# Recognition of a PucR-family protein by a helical minibinder

A glutamate projects from a helix beside a patch of leucines and isoleucines, placing a charged hydrogen-bond acceptor at the edge of an oily surface. This site belongs to the target, a PucR C-terminal helix-turn-helix domain-containing protein from Peribacillus. Its partner here is a 75-residue minibinder.

Target sequence: MAINYRAFSTSAFYEDLGIFRLIQLIQHDQGTAHFIEDYLSPLISYDKEYGTELLLTLAKYFELDRSKKLTAHKLHVVRQTLYHRLEKIKKILDFDFDMPENRLNVEIALKAYQLKQQVGVPAK

Starting binder sequence: MTFEEYLEEMSDEELERYFREVLGFIEFVEAVVLKLSRSMSPEERKEYLREFYEAKAEILRAFGRVFERKARRAQ

Folding the sequences together gives this model.
């Protein structure tokens, strides 16, 4: 299995953010599902079909406050490799997640996906 | 990292842009919360709305504290 199911299971990604409380309040509404569909679905499908971990790469990038240096270090790749992965993610998603106007929407989509993946996962 | 620490690390320009986006998101969530609350019992609705407005207040207070600290450092 090439898909990394643990990408969102124990993430401290914005765990203390008030945004998490807001997303949790509406997590079952179709509006939340639309965020995942609009912003992450192409990447989720790509990873599933090709056995890549580009979604994990994007999640780590945002978790580390969009630091390319820290993200490359955390993923154990050189920065040039990370740059190529991020460029591929942009091509697959067909929008620039580094643009300020897309930042919050990507954060919301990643959090919503994290919540969806954690629901129904039993405690270890 | 806390939400406040996350905000503190932003430049003043990034923080202002992010704040405007968060305000829009809060408005979106409020609309959804009000919609969903209409199908709840009165007791459930009261608790649900309380949770939303407490979360909204917490977010806005965090922004206020960070803006205040940044303004004091500029003096």
């Amino acid at each position: 299995m090439a898909i990394n199911y643990r990408a969102f299971s124990t993430s401290a990604f914005y765990e203390d953010l008030g945004i998490f409380r807001l997303i949790q309040l509406i997590q079952h509404d179709q509006g939340t599902a639309h965020f995942i569909e609009d912003y992450l679905s192409p990447l989720i499908s790509y990873d599933k079909e090709y056995g890549t971990e580009l979604l994990l790469t994007l999640a780590k990038y945002f978790e580390l406050d969009r630091s390319k240096k820290l993200t490359a270090h955390k993923l154990h790749v050189v920065r040039q490799t990370l740059y190529h992965r991020l460029e591929k993610i942009k091509k697959i998603l067909d929008f620039d997640f580094d643009m300020p106007e897309n930042r919050l929407n990507v954060e919301i989509a990643l959090k919503a996906y994290q919540l969806k993946q954690q629901v129904g996962v039993p405690a270890k | 990292m806390t939400f406040e620490e996350y905000l503190e690390e932003m430049s003043d320009e990034e923080l202002e842009r992010y704040f405007r986006e968060v305000l829009g998101f809060i408005e979106f969530v409020e609309a959804v919360v009000l919609k969903l609350s209409r199908s709840m019992s009165p007791e459930e609705r009261k608790e649900y709305l309380r949770e939303f407005y407490e979360a909204k207040a917490e977010i806005l207070r965090a922004f206020g504290r960070v803006f205040e600290r940044k303004a004091r450092r500029a003096q």

Nothing here comes from an assay: the structures and all effects on binding are computed.

The binder's second and third helices cover the hydrophobic patch, while tyrosines from its first and second helices reach the glutamate, target Glu107. Each design edits the current lead, initially the starting sequence. Residues belong to the binder unless identified as the target's.

## The hydrophobic patch and its borders

The first design carries E21N+F25S. Glu21 rests against target Leu104, and Phe25 sits among target Ile19, Leu22, Ile23 and Ile108. For this variant, we would expect binding to be far weaker than the current lead's. No reliable bound arrangement emerges. Serine probably cannot fill the space the phenyl ring leaves, although E21N may share in the loss.

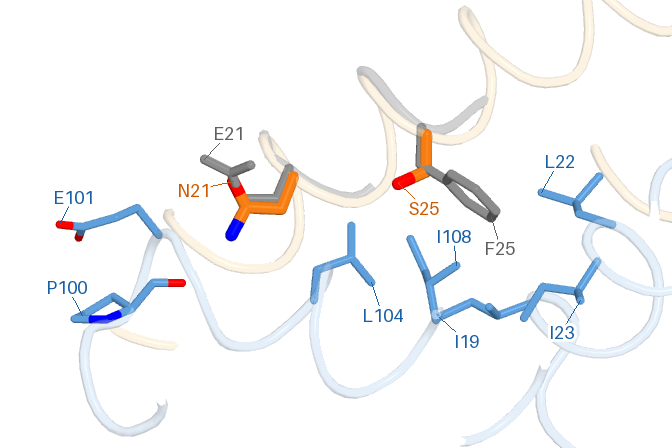
E21N+F25S is overlaid on the lead's pose near target Ile19, Leu22, Ile23, Leu104 and Ile108, with old side chains gray, new ones orange and target residues blue. Throughout, dashed lines are the polar contacts of just the one model drawn; the text counts only contacts that most of the models share.

Y6L+V32M alters opposite borders of the patch. Tyr6 hydrogen-bonds to target Arg103 and Glu107, while Val32 lies against target Ile26 and Asp29. In the prediction, the pair seems to hurt binding severely, and the binder's placement becomes uncertain. Leucine cannot make the tyrosine's hydrogen bonds, and methionine may be too long for the valine's place, but this design cannot separate those effects.

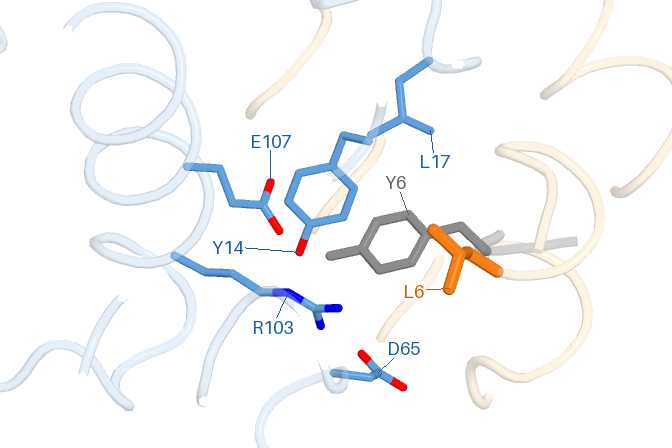
Y6L is superimposed on the lead's pose beside target Tyr14, Arg103 and Glu107.

K35V replaces a second-helix lysine that forms a salt bridge with target Asp29. The variant is predicted to lose a great deal of affinity, and its contacts cannot be assigned. Loss of the charge pair is a plausible cause, as is the poorer fit of a β-branched residue in a helix.

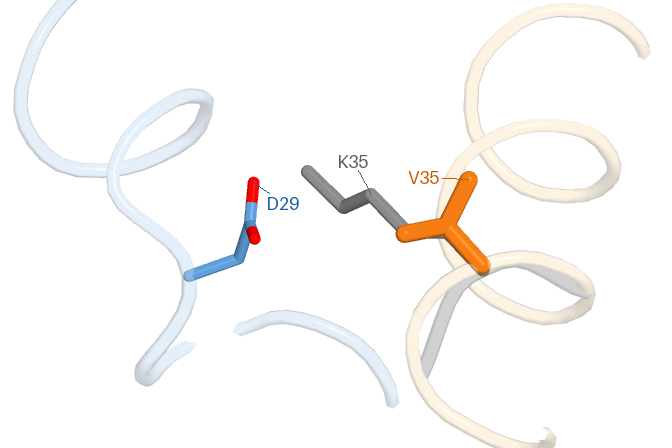
K35V is overlaid on the lead's pose next to target Asp29.

Y6L alone removes the ring and hydroxyl that engage target Arg103 and Glu107, leaving Val32 intact. Computed binding goes down, again without a dependable pose. A purely aliphatic side chain appears ill suited to this charged spot. The loss is milder than with Y6L+V32M, which suggests that methionine carries a cost of its own.

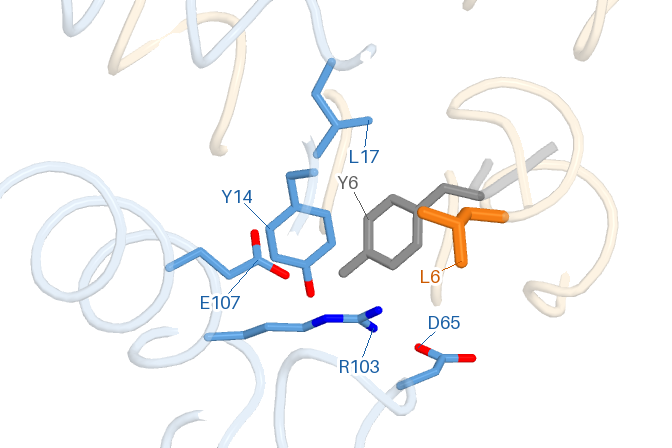
The single edit Y6L is laid onto the lead's pose near target Tyr14, Asp65, Arg103 and Glu107.

## The charged rim

E58F puts an aromatic ring in the third helix, where Glu58 pairs with target Arg21. The edit has a roughly neutral influence on modelled binding and is not kept. Phe58 settles against target Gly18. Elsewhere, Tyr6 meets target Phe13 but loses its hydrogen bond to target Arg103, and Glu21 reaches target Glu101. New packing may offset the lost polar contacts, or the salt bridge may contribute little.

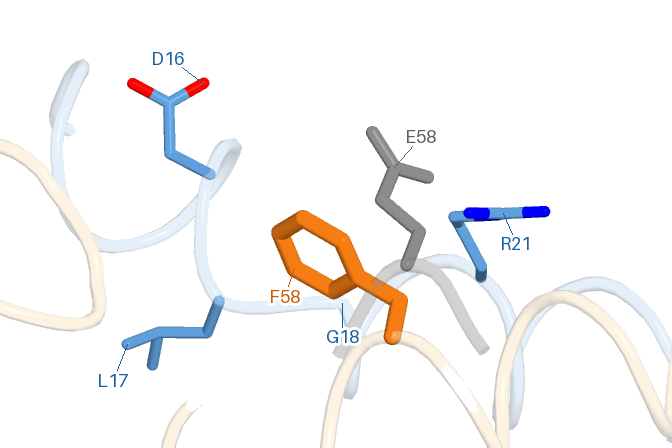
E58F is shown with target Asp16, Leu17, Gly18 and Arg21.

Y6F+E9L removes both the hydroxyl that bonds to target Arg103 and Glu107 and a negative charge lying close to target Asp65. We would expect weaker binding than the current lead's. No trustworthy pose is available, but any relief of repulsion at position 9 appears insufficient to compensate for the altered tyrosine.

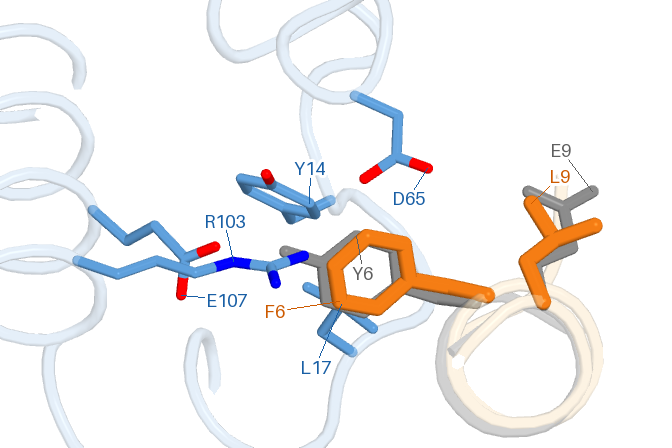
Y6F+E9L is overlaid on the lead's pose near target Asp65, Arg103 and Glu107.

Y6F by itself retains the ring that lies against target Glu107 and deletes only its hydrogen-bonding hydroxyl. This seems to hurt predicted binding, and the bound geometry is unresolved. E9L is therefore not needed for the decline. Since leucine and phenylalanine both fall short, the hydroxyl is the likely reason that tyrosine suits this position.

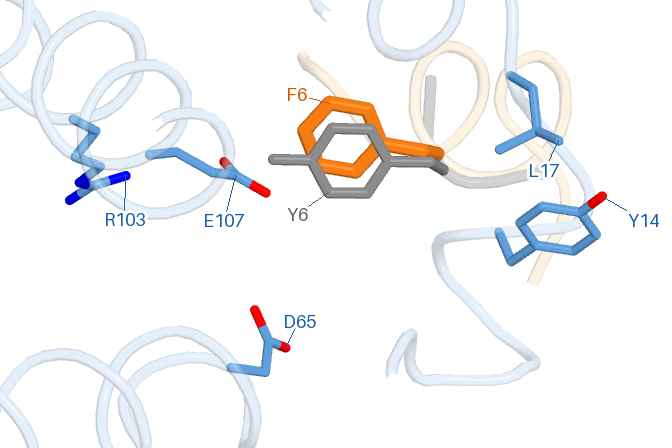
Y6F appears with target Tyr14, Asp65, Arg103 and Glu107.

## Along the second and third helices

F28Y adds a hydroxyl to a second-helix ring that leans on target Phe35. The variant is predicted to gain affinity and becomes the current lead. Tyr28 only grazes target Ile26, Asp29 and Gly31. At the far end of the interface, Met1 and Phe3 meet target Tyr14, and the Met1 backbone hydrogen-bonds to that of target Glu15. A polar tip may suit the edge of the patch, though such light local contacts do not explain the gain.

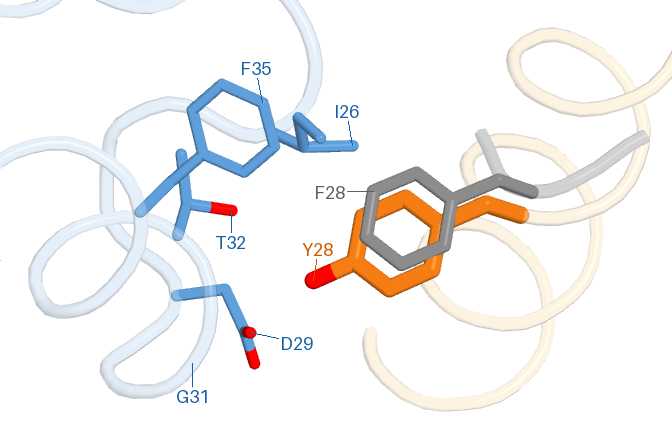
F28Y is shown among target Ile26, Asp29, Gly31 and Phe35.

I26F+F52M enlarges Ile26, which just brushes target Leu22, and replaces Phe52, which covers target Leu22 and Leu25. Modelled binding goes down sharply, with no clear docking arrangement. A ring at position 26 could crowd the binder's helices, or methionine could cover the target leucines poorly; neither edit is isolated.

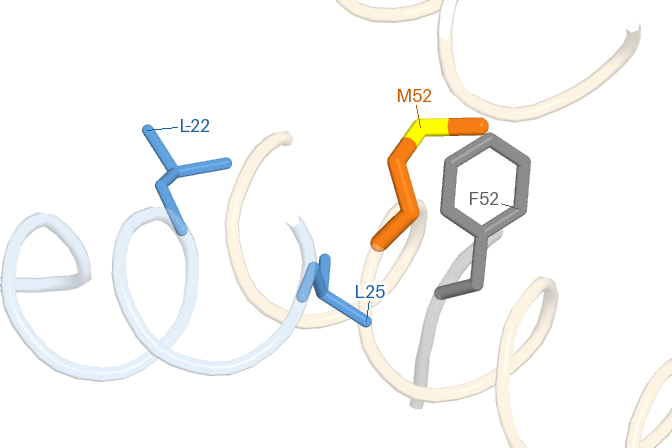
F52M is shown facing target Leu22 and Leu25.

V22A trims a second-helix valine in contact with target Ile19 and Leu104. The edit favors predicted binding and joins F28Y in the current lead. Ala22 scarcely reaches those residues, but Glu14 now pairs with target Arg66, Arg17 pairs with target Glu101, and Tyr28 rests on target Gly31. The recently gained contacts of Met1 and Phe3 disappear. A smaller side chain may let the helix settle more favorably along its length.

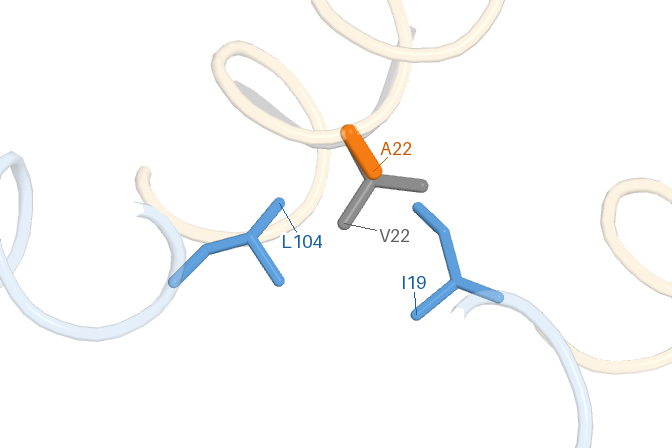
V22A is shown with target Ile19 and Leu104.

V33L lengthens a side chain that makes only glancing contact with target Ile26. We would expect this variant to bind much more weakly than the current lead. It has no well-defined pose to explain why. Leucine may need room that is unavailable, since light contact with a target need not imply an empty pocket.

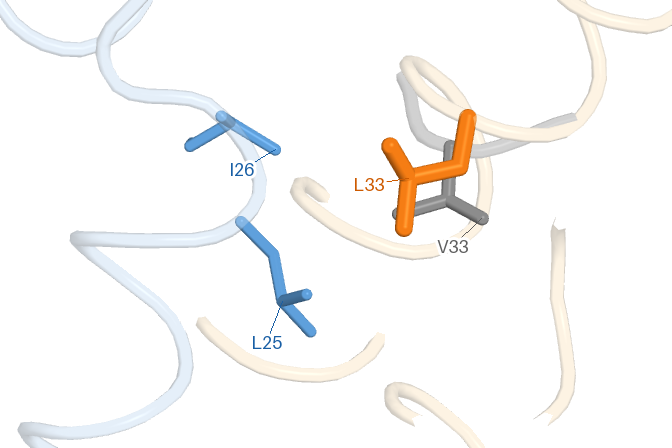
V33L is superimposed on the lead's pose beside target Leu25 and Ile26.

F52A+E58D shortens two third-helix residues: the phenylalanine over target Leu22 and Leu25, and the glutamate paired with target Arg21. The combination seems to matter little for computed binding, and the lead stays unchanged. Asp58 preserves the salt bridge, Ala52 only skims target Leu25, and the amino-terminal contacts with target Tyr14 and Glu15 return. The ring appears dispensable in this setting, which hints that I26F was the more disruptive half of I26F+F52M.

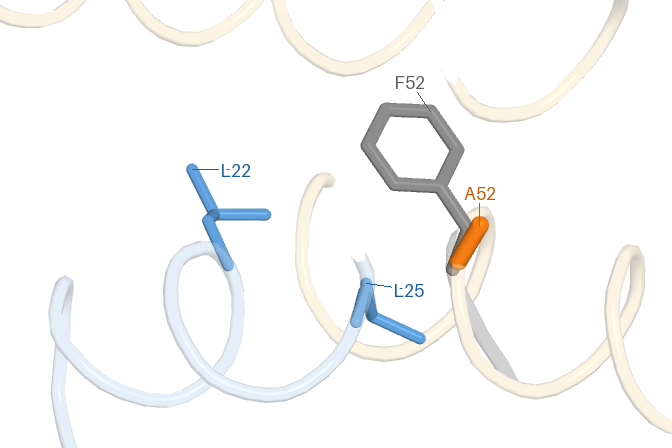
F52A appears opposite target Leu22 and Leu25.

## Around the helix bearing target Glu107

Y18F takes the hydroxyl from a tyrosine that lies along target Arg103 and Leu104 and hydrogen-bonds to target Glu107. The variant is predicted to lose much of its affinity. Phe18 contacts target Phe13 and Leu104, but its hydrogen bond is gone, as is that of Tyr6 to target Glu107. Glu14 also loses its salt bridges to target Arg66 and Arg103. The hydroxyl probably helps hold a wider polar network in register.

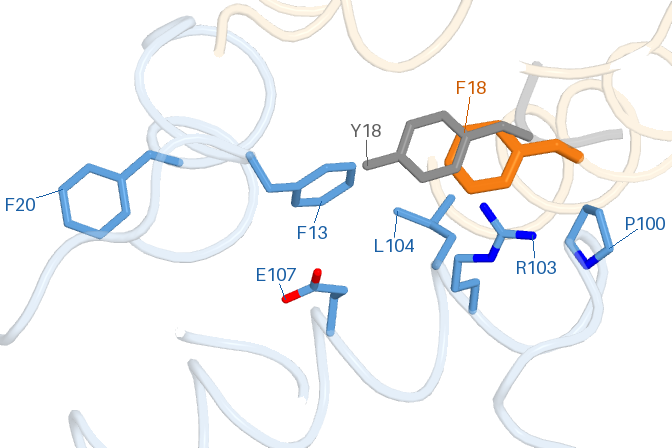
Y18F is shown with target Phe13, Arg103, Leu104 and Glu107.

E9R+R17I reverses the negative charge near target Asp65 and replaces an arginine that touches target Pro100 and pairs with target Glu101. Together the edits favor modelled binding, and both enter the current lead. Arg9 forms a salt bridge with target Asp65 and Ile17 lies against target Pro100 and Glu101, although Glu14 gives up its salt bridges. Turning repulsion into attraction may help, as may a nonpolar partner for the proline, but neither edit can be credited alone.

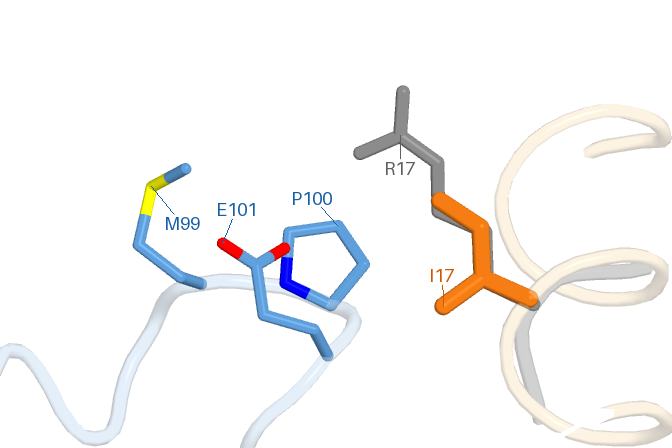
R17I is shown beside target Met99, Pro100 and Glu101.

## Beside target Leu22

I59F introduces a ring where a third-helix isoleucine fits against target Gly18, Ile19 and Leu22. The edit disfavors predicted binding and is set aside. Phe59 touches the same residues, but Phe3 parts from target Ile19 and Tyr6 from target Arg103. The larger side chain may shift the binder, at a cost that salt bridges from Glu14 to target Arg103 and from Glu54 to target Arg21 do not repay.

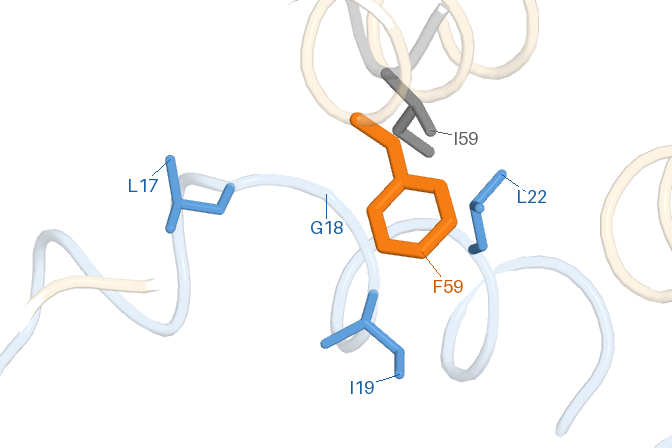
I59F appears with target Gly18, Ile19 and Leu22.

I17F+V29Y makes two branched residues aromatic: Ile17, against target Pro100 and Glu101, and Val29, against target Leu22 and Ile26. We would expect far weaker binding than the current lead's, and no credible complex emerges. Tyrosine may overfill the hydrophobic contact or bury an unpaired hydroxyl, though Phe17 could also be responsible.

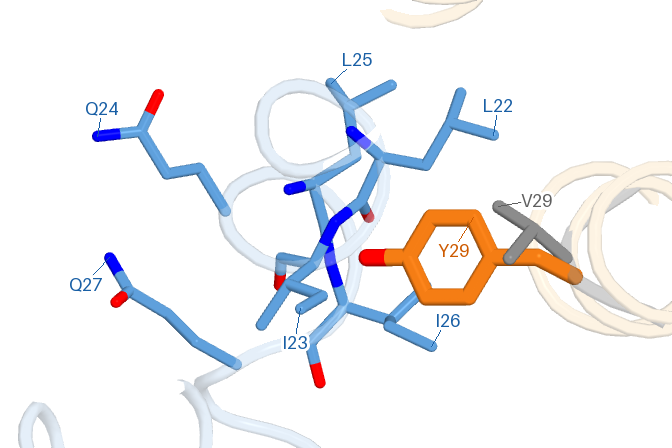
V29Y is overlaid on the lead's pose near target Leu22, Ile23, Leu25 and Ile26.

## The assembled interface

The best design overall carries E9R+R17I+V22A+F28Y. It is predicted to bind far better than the starting binder, and its interface is modelled with confidence. In this complex, Tyr28 nestles against target Ile26 and Phe35 and hydrogen-bonds to target His34 and the backbone of target Gly31, offering a possible rationale for its hydroxyl.

Final binder sequence: MTFEEYLERMSDEELEIYFREALGFIEYVEAVVLKLSRSMSPEERKEYLREFYEAKAEILRAFGRVFERKARRAQ

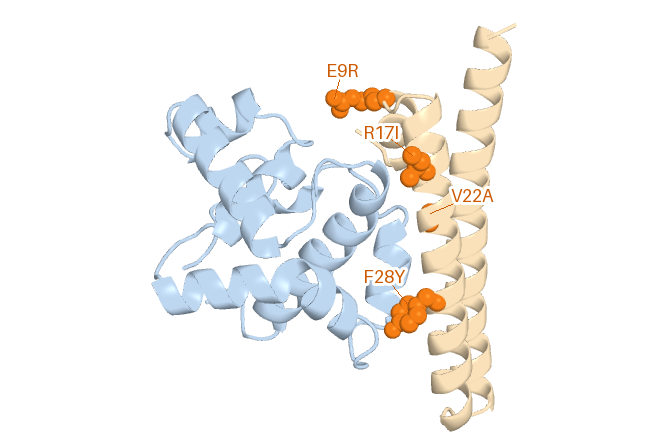
The whole final complex shows the target in pale blue and the binder in pale orange, with side chains that differ from the start as orange spheres.

The predictions favor a closely fitted hydrophobic center, with Phe25, Val29 and Ile59 covering the patch around target Ile19 and Leu22, and a small alanine at position 22. Beside it, they favor tyrosines at positions 6 and 18 to hydrogen-bond with target Glu107, and another at position 28 on the opposite edge. At the rim, Arg9 and Ile17 are favored as a pair. Lysine is preferred to valine at position 35, although its salt bridge is absent from the final model. Positions 52 and 58 appear more permissive.

The changes to avoid, by the same predictions, are removing the hydroxyls that face target Glu107 and adding bulk at positions 33 or 59. On the weaker evidence of paired edits, a small polar residue at position 25 and larger side chains at 26, 29 and 32 are also disfavored.